Interface edits in an antibody Fv designed against a phage protein

The target is a phage protein, or possibly one domain of it: MKKVIVFFNSESAVVVSVMKSITTIIREYPNGEKAHLQIMSAGFPSLTGDHKIVHVASDRDVTSEEIIAAASKLFK

The starting Fv has these heavy (HC) and light (LC) variable domains: VH: EVQLQESGPSLVKPSQTLSLTCSVTGDSITNDFWNWIRKFPGNKLEYMGYIGSSGRAIYNPSLKSRISITRDTSKNQYYLQLNSVTTEDTATYYCAREDEYSGMDYWGQGTTLTVSS VL: DVLMTQTPLSLPVSLGDQASISCRSSQSYKNKFFPPRYEWYLQKPGQSPKLLIYKEEPYESGVPDRFSGSGSGTDFTLKISRVEAEDLGVYYCFQEQRPRLTFGAGTKLELK

Co-folded model of the target and the binder:
């Protein structure tokens, strides 16, 4: 299993757990249309001094700062 | 596990409305995406549309003026209506589930519907 | 309208052959957040279609690894490394690009 931070529809980020082999998460907009969010991996060494791999799926550009903030809030 | 089964009439007259039911067990239709697909004589498949967890339906634009997909969450069923049918709507109709992670992984057996006077 | 061109329409093979089936979309949508999704389905006589490939990978549940998908943009290929009798039937590509969802015309994989 891997944890993925999901940024979708300008809502607050949430975390989902998926099998490691999953590469895409499908979400539904309020109008019924689907979004096929590709899971991406990023390394963030700065918060703890350790390399931390974070999985992200997003319907928009997200900054490193947003990802770090979401990870700090949701992974505690 | 997840099972889907189509039901409805096997014969409809031209100009009438085709109505089919998909009964679902093993999953709640308040989750995931619930599709209708049909196969014409000659083995051509046509994607018709889906209803998602929000209860809103999305249709193939080629059908948008004639099609309606609805659901009843208390019965765990979803429905296809196709108005103003012609003999060209004669097909085998399938319902199919699509979860958040994969394509259409569970299908019903299909039900053949003939449009004939 | 999106036109899906699937080739060949009929593919006669001997068991053990390598098989290749191509699918081409008439439209390409570049969107890094909503890339085109494609899938491959197999329908055997008397059965419902079965999902083989989701995106470019075999669907994990019971799909043999002799099946592989590849391609991007408008061109997609399904390959079978060694055809077995259980692989015979009609193969359909399926592409979802907003707002269109389209099947290819099908390829009948059959014995010579």
């Amino acid at each position: 299993m891997k944890k993925v931070i999901v940024f979708f529809n300008s809502e607050s980020a949430v975390v989902v757990s998926v099998m490691k082999s999953i590469t895409t998460i499908i979400r539904e907009y309020p109008n019924g249309e689907k979004a096929h969010l590709q899971i991406m991996s990023a390394g963030f060494p700065s918060l703890t001094g350790d390399h931390k791999i974070v999985h992200v799926a997003s319907d928009r550009d997200v900054t490193s700062e947003e990802i770090i903030a979401a990870a700090s809030k949701l992974f505690k | 596990e997840v099972q889907l089964q189509e039901s409805g009439p096997s014969l409809v007259k031209p100009s009438q409305t085709l109505s089919l039911t998909c009964s679902v067990t093993g999953d709640s239709i308040t989750n995931d995406f619930w599709n209708w697909i049909r196969k014409f004589p000659g083995n051509k498949l046509e994607y018709m549309g889906y209803i998602g967890s929000s209860g809103r339906a999305i249709y193939n634009p080629s059908l948008k003026s004639r099609i309606s997909i609805t659901r009843d969450t208390s019965k765990n069923q979803y429905y296809l209506q196709l108005n103003s049918v012609t003999t060209e709507d004669t097909a085998t109709y399938y319902c199919a589930r699509e979860d958040e992670y994969s394509g259409m992984d569970y299908w019903g057996q299909g039900t053949t519907l003939t449009v004939s006077s | 309208d999106v036109l899906m061109t699937q080739t060949p329409l009929s593919l006669p093979v001997s068991l053990g052959d390598q098989a290749s089936i191509s699918c081409r979309s008439s439209q390409s949508y570049k969107n890094k957040f909503f890339p085109p999704r494609y899938e491959w389905y197999l329908q055997k006589p008397g059965q419902s279609p079965k999902l083989l490939i989701y995106k470019e990978e075999p669907y994990e549940s019971g799909v043999p690894d002799r099946f592989s998908g590849s391609g991007s943009g408008t061109d997609f290929t399904l390959k079978i490394s060694r055809v077995e009798a259980e692989d015979l039937g009609v193969y359909y590509c399926f592409q979802e690009q907003r707002p269109r969802l389209t099947f290819g015309a099908g390829t009948k994989l059959e014995l010579k």

The site comprises the strands carrying Thr24–Glu28 and Gly32–Gln38, their connecting turn, a patch around Val18 and Ile22, and the Asp59–Asp61 loop. Numbering is sequential along each chain; antibody residues are marked HC or LC, and unmarked residues are the target's. Every structure and binding outcome here is computed, and none is measured. Each mutant is built on and compared with the reference, the best design so far.

1. LC F33H/L101Q alters LC Phe33, which rests on Asp59, Arg60 and Asp61, and LC Leu101, which only grazes Lys34. The mutant is predicted to boost binding and becomes the reference. The histidine keeps the packing and hydrogen-bonds to the backbone and side chain of Asp61, while the glutamine stays peripheral. A polar ring plausibly suits this acidic loop, though neither edit is isolated.

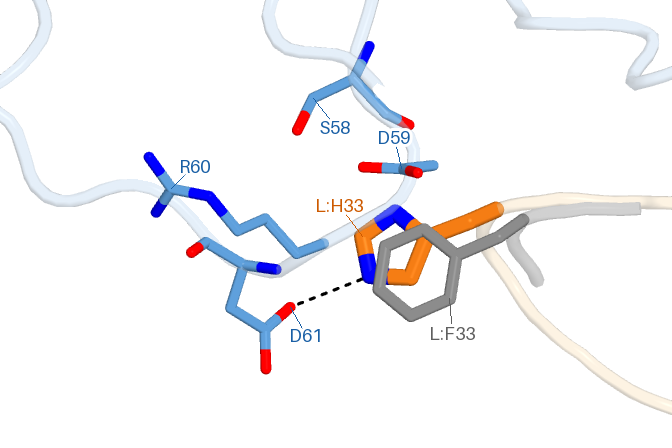
LC F33H beside target Ser58–Asp61, with the old side chain gray, the new one orange and the target blue. Throughout, dashed lines are the polar contacts of just the one model drawn; a bond that most other predictions lack is treated as absent in the text.

2. HC E98T/LC H33D replaces HC Glu98, which touches Ile26 and forms a salt bridge with Lys34, and the histidine bonded to Asp61. Together they are predicted to diminish binding. Both shorter side chains scarcely reach the target, and the aspartate may be repelled by the acidic loop.

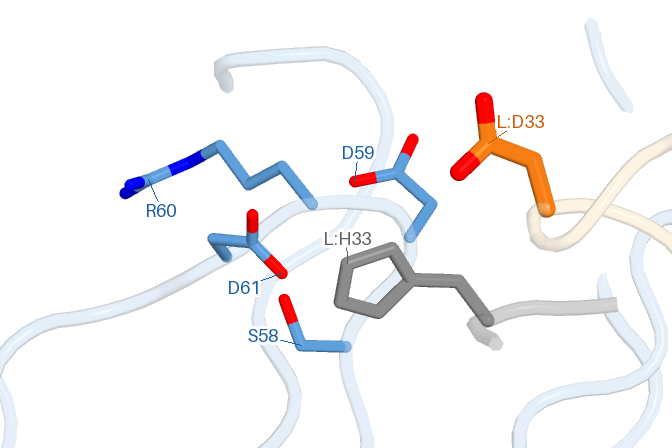
LC H33D with target Ser58–Asp61.

3. LC R37I removes an arginine that packs against and hydrogen-bonds to Thr24 and His36. The edit is predicted to boost binding and is carried forward. Isoleucine keeps only the His36 packing, so the gain may come from removing a positive charge near Lys34.

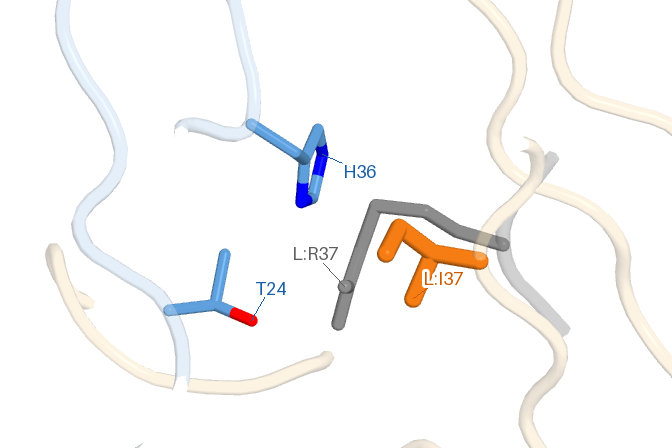
LC R37I with target Thr24 and His36.

4. HC G52R adds a long side chain where glycine just brushes Glu28. It is predicted to diminish binding sharply, and the complex cannot be modelled confidently. Although the charges are complementary, there is probably too little room.

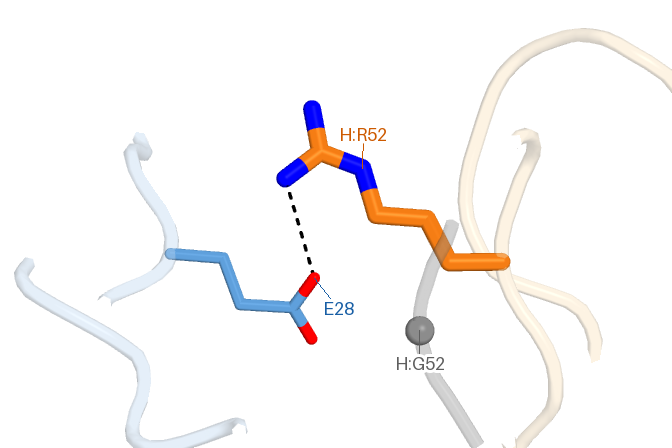
HC G52R with target Glu28.

5. LC E96M replaces a glutamate that pairs with Lys34 and hydrogen-bonds to His36. This is predicted to diminish binding. Methionine lies against both residues but makes neither polar interaction, suggesting that packing alone is insufficient here.

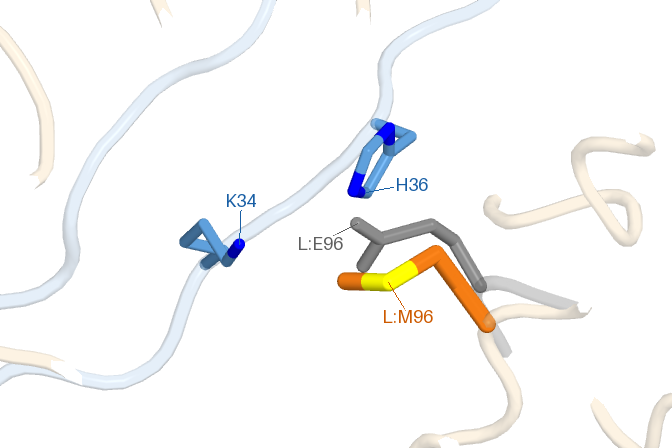
LC E96M with target Lys34 and His36.

6. HC Y50E/LC K32A changes HC Tyr50, which packs against Lys34 and hydrogen-bonds to the Gly32 and Lys34 backbone, and LC Lys32, the salt-bridge partner of Asp61. The pair is predicted to diminish binding greatly, leaving no reliable model of the complex. Either loss could be responsible.

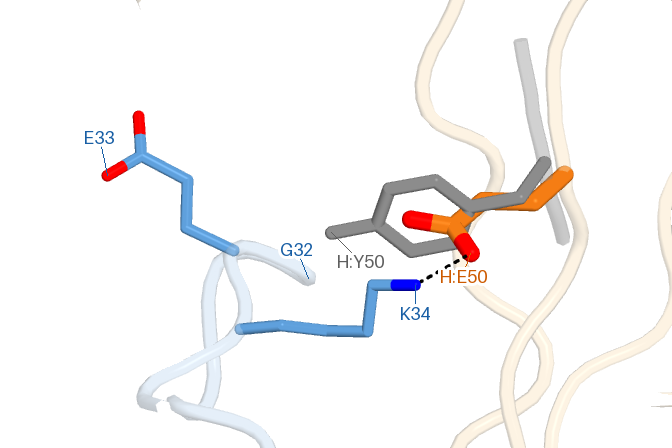
HC Y50E with target Gly32, Glu33 and Lys34.

7. In HC E100Y/LC F34N, the outgoing glutamate pairs with Arg27 and makes a backbone hydrogen bond to Ile26, while the phenylalanine rests on Ala35 and Asp59. The mutant is predicted to boost binding and is adopted. Tyrosine retains the backbone bond without the salt bridge; asparagine keeps Ala35 and bonds to the His36 backbone. LC Pro35 also reaches Gln38. Better engagement of this strand may help, but the edits cannot be separated.

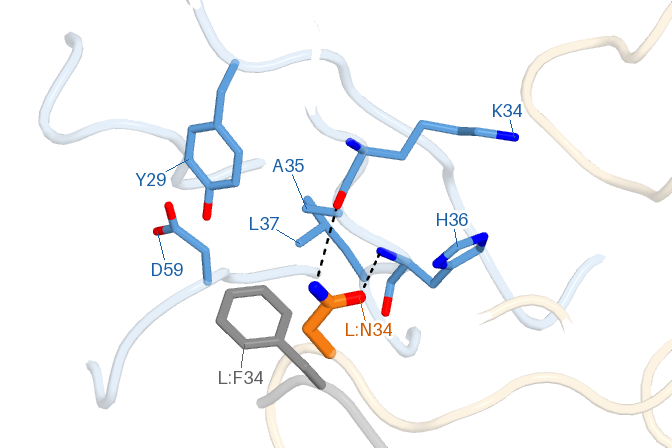
LC F34N with target Tyr29, Lys34–Leu37 and Asp59.

8. LC I37K/K55Q exchanges the isoleucine on His36 and a lysine that hydrogen-bonds to Thr23, Thr24 and Gln38. The combination is predicted to diminish binding. LC Lys37 takes over the bonds to Thr24 and Gln38, whereas LC Gln55 makes no lasting contact. The cost could lie in that detachment or in restoring positive charge at LC 37.

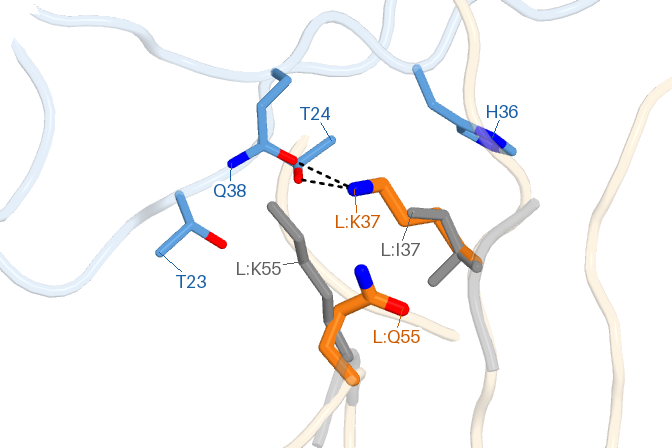
LC I37K/K55Q with target Thr23, Thr24, His36 and Gln38.

9. LC K32R replaces the lysine paired with Asp61. Predicted binding is essentially unchanged, and the reference stands. Arginine forms the same salt bridge, so either cation appears to serve.

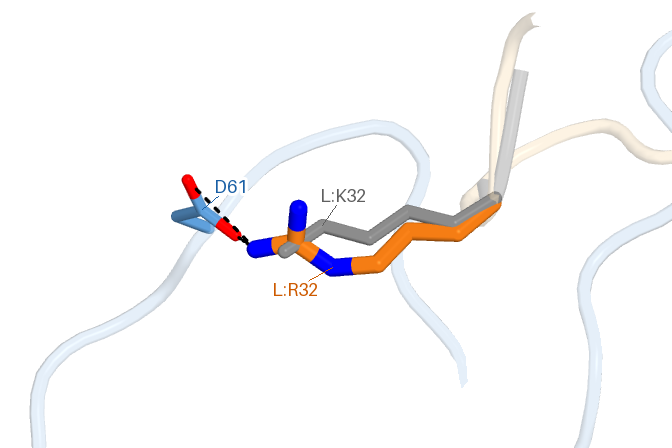
LC K32R with target Asp61.

10. LC Q97S shortens a residue with no persistent target contact. It leaves predicted binding about level and is not kept. Serine likewise stays clear of the target, which probably explains the indifference.

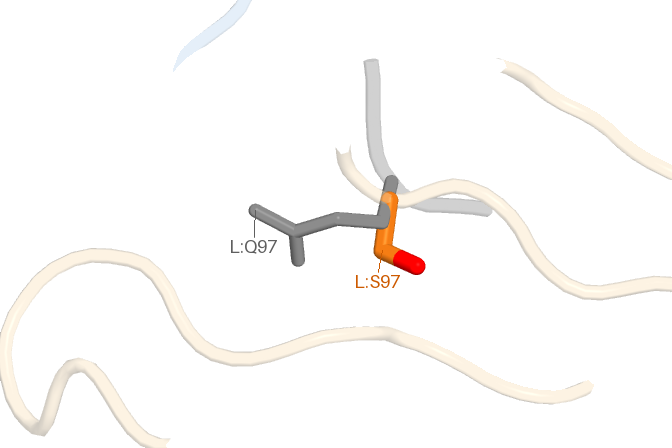
LC Q97S, with no target residue near enough to draw.

11. HC S102Y/LC I37L alters a serine that skims Ile26 and the isoleucine on His36. These edits are predicted to diminish binding. Tyrosine reaches Ile22 and leucine spreads over Thr24, Ile26 and His36, but HC Tyr50 loses its bond to the Lys34 backbone. The added packing may come at the price of a shifted fit.

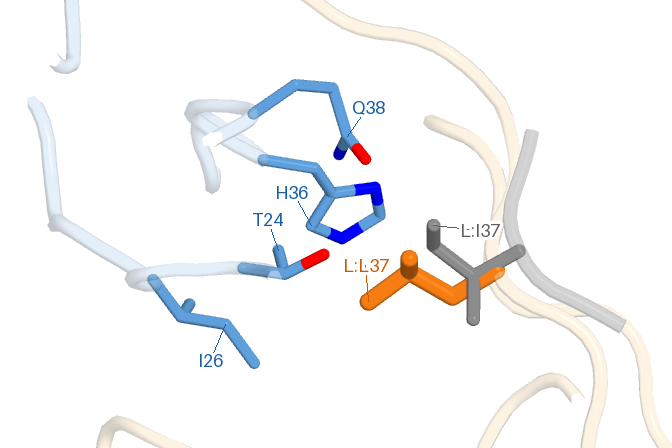
LC I37L with target Thr24, Ile26, His36 and Gln38.

12. HC F33D removes a ring that lies across Ile26, Glu28 and Lys34. The edit is predicted to diminish binding severely, and no dependable binding arrangement emerges. Aspartate probably cannot cover the same surface and would bring a like charge near Glu28.

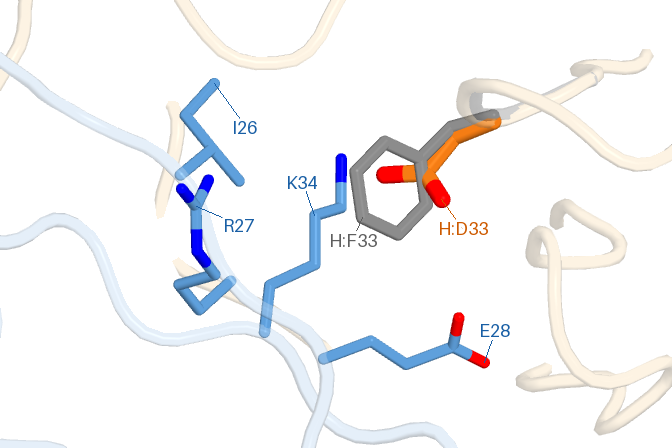
HC F33D laid onto the reference pose, with target Ile26, Arg27, Glu28 and Lys34.

13. HC Y50K/LC P35G replaces the tyrosine bonded to the Gly32 and Lys34 backbone and the proline against Gln38. This mutant is predicted to diminish binding steeply, with the Fv's placement left uncertain. Both mutants lacking HC Tyr50 behave alike, suggesting that its ring and hydroxyl matter, although each carries a second edit.

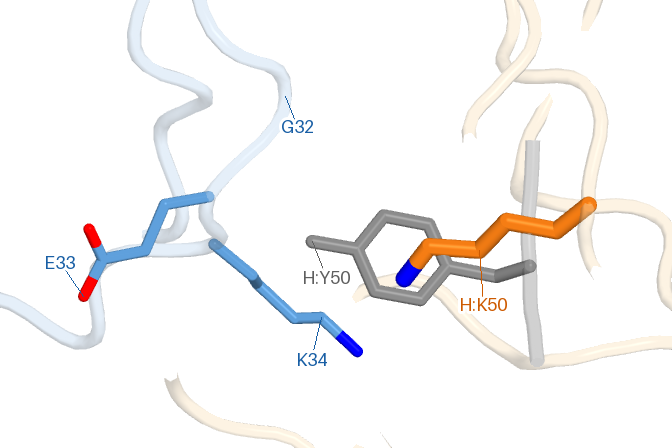
HC Y50K with target Gly32, Glu33 and Lys34.

14. HC G52H/LC E96D changes the glycine beside Glu28 and the glutamate that engages Lys34 and His36. The two are predicted to diminish binding substantially. Aspartate keeps both partners and histidine bonds to Glu28, but HC Ser53 loses its bonds to Glu28 and HC Tyr50 its bond to Lys34. Crowding at HC 52 is the likelier cause.

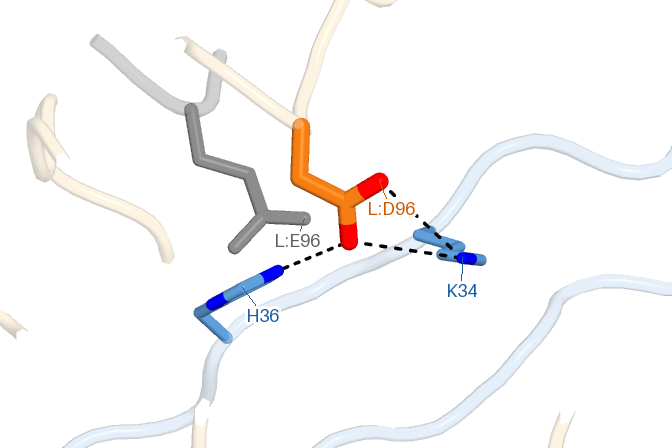
LC E96D with target Lys34 and His36.

15. HC E98Q neutralizes a glutamate salt-bridged to Lys34. The change is predicted to boost binding, giving a new reference. Glutamine hydrogen-bonds to Lys34 and packs against Ile26. With LC Glu96 already balancing the lysine, an amide that keeps glutamate's reach may be cheaper to bury than a second carboxylate.

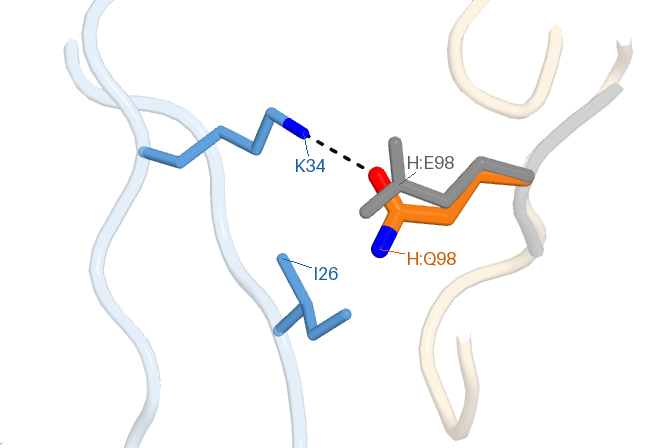
HC E98Q with target Ile26 and Lys34.

16. HC G52L/S102T enlarges two residues in glancing contact with Glu28 and Ile26, respectively. The mutant is predicted to diminish binding markedly. Threonine remains marginal and leucine meets Glu28 and Gly32, while HC Tyr50 and HC Ser53 each lose a hydrogen bond. The leucine may wedge this loop away.

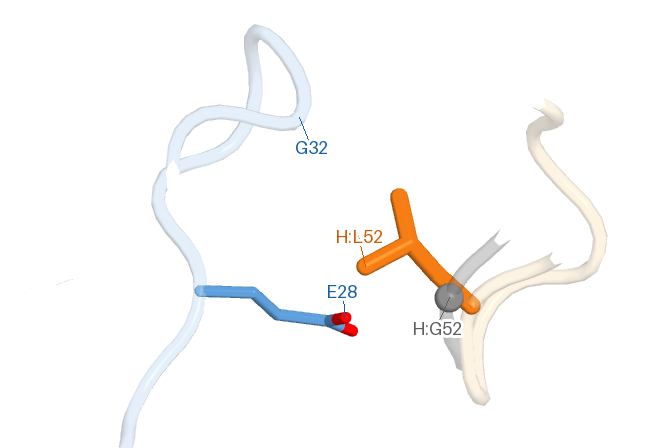
HC G52L with target Glu28 and Gly32.

17. HC G52S/Y101I alters the same glycine and a tyrosine covering Val18, Ile22 and Ile25. This pairing is predicted to diminish binding heavily. Isoleucine reaches only Ile22. The new serine bonds to Glu28, but the backbones of HC Ser53 and HC Ser54 no longer do. Lost hydrophobic cover and a disturbed loop may both contribute.

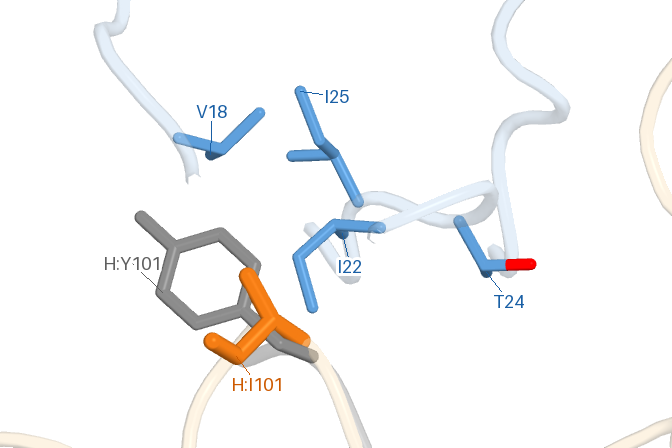
HC Y101I with target Val18, Ile22, Thr24 and Ile25.

18. LC N34I replaces the asparagine that touches Ala35 and bonds to the His36 backbone. Predicted binding hardly moves, so the reference is retained. Isoleucine packs against Tyr29 and Ala35, and LC Tyr54 gains a bond to His36, perhaps offsetting the one lost.

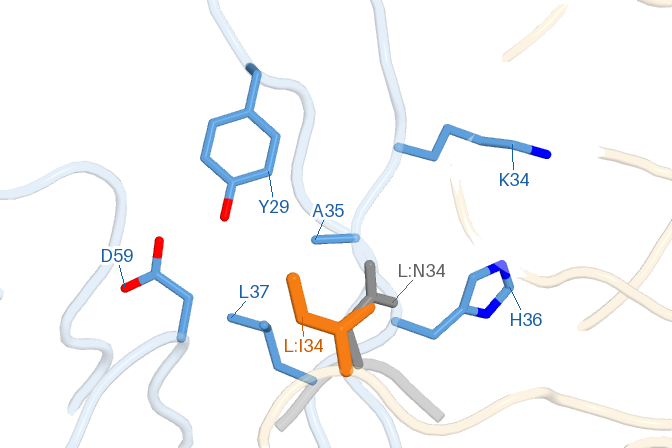
LC N34I with target Tyr29, Lys34–Leu37 and Asp59.

The best design overall is mutant 15, which combines HC E98Q/E100Y with LC F33H/F34N/R37I/L101Q. Its interface is confidently modelled, and it is predicted to bind far better than the starting Fv.

Its sequences are: VH: EVQLQESGPSLVKPSQTLSLTCSVTGDSITNDFWNWIRKFPGNKLEYMGYIGSSGRAIYNPSLKSRISITRDTSKNQYYLQLNSVTTEDTATYYCARQDYYSGMDYWGQGTTLTVSS VL: DVLMTQTPLSLPVSLGDQASISCRSSQSYKNKHNPPIYEWYLQKPGQSPKLLIYKEEPYESGVPDRFSGSGSGTDFTLKISRVEAEDLGVYYCFQEQRPRQTFGAGTKLELK

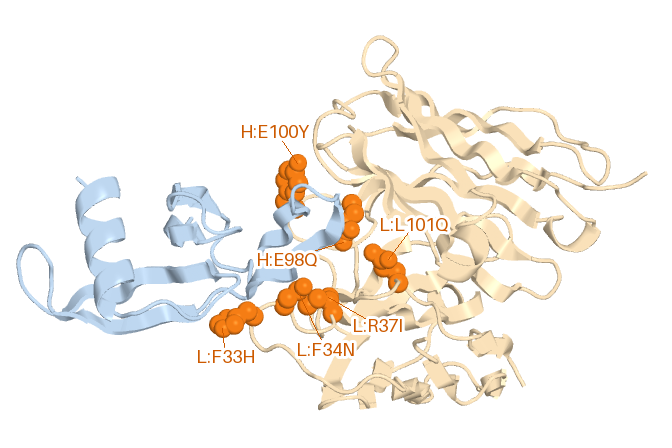
The final complex, with the target pale blue, the Fv pale orange and side chains that differ from the start as orange spheres.

The predictions favor a binder centred on Ile26, Glu28 and Lys34. They support phenylalanine at HC 33 and, less directly, tyrosine at HC 50 and at HC 101, the latter covering the hydrophobic patch. Glycine at HC 52 appears to let HC Ser53 and HC Ser54 hold Glu28. Lys34 is best met by a carboxylate at LC 96 and a neutral amide at HC 98, and His36 by isoleucine at LC 37. Asp61 suits a cation at LC 32 and probably histidine at LC 33, while LC Lys55 seems worth keeping. LC 34 accepts asparagine or isoleucine. The predictions argue against any side chain at HC 52, charges in place of the central aromatic rings, a cation at LC 37, and extra packing that displaces backbone hydrogen bonds.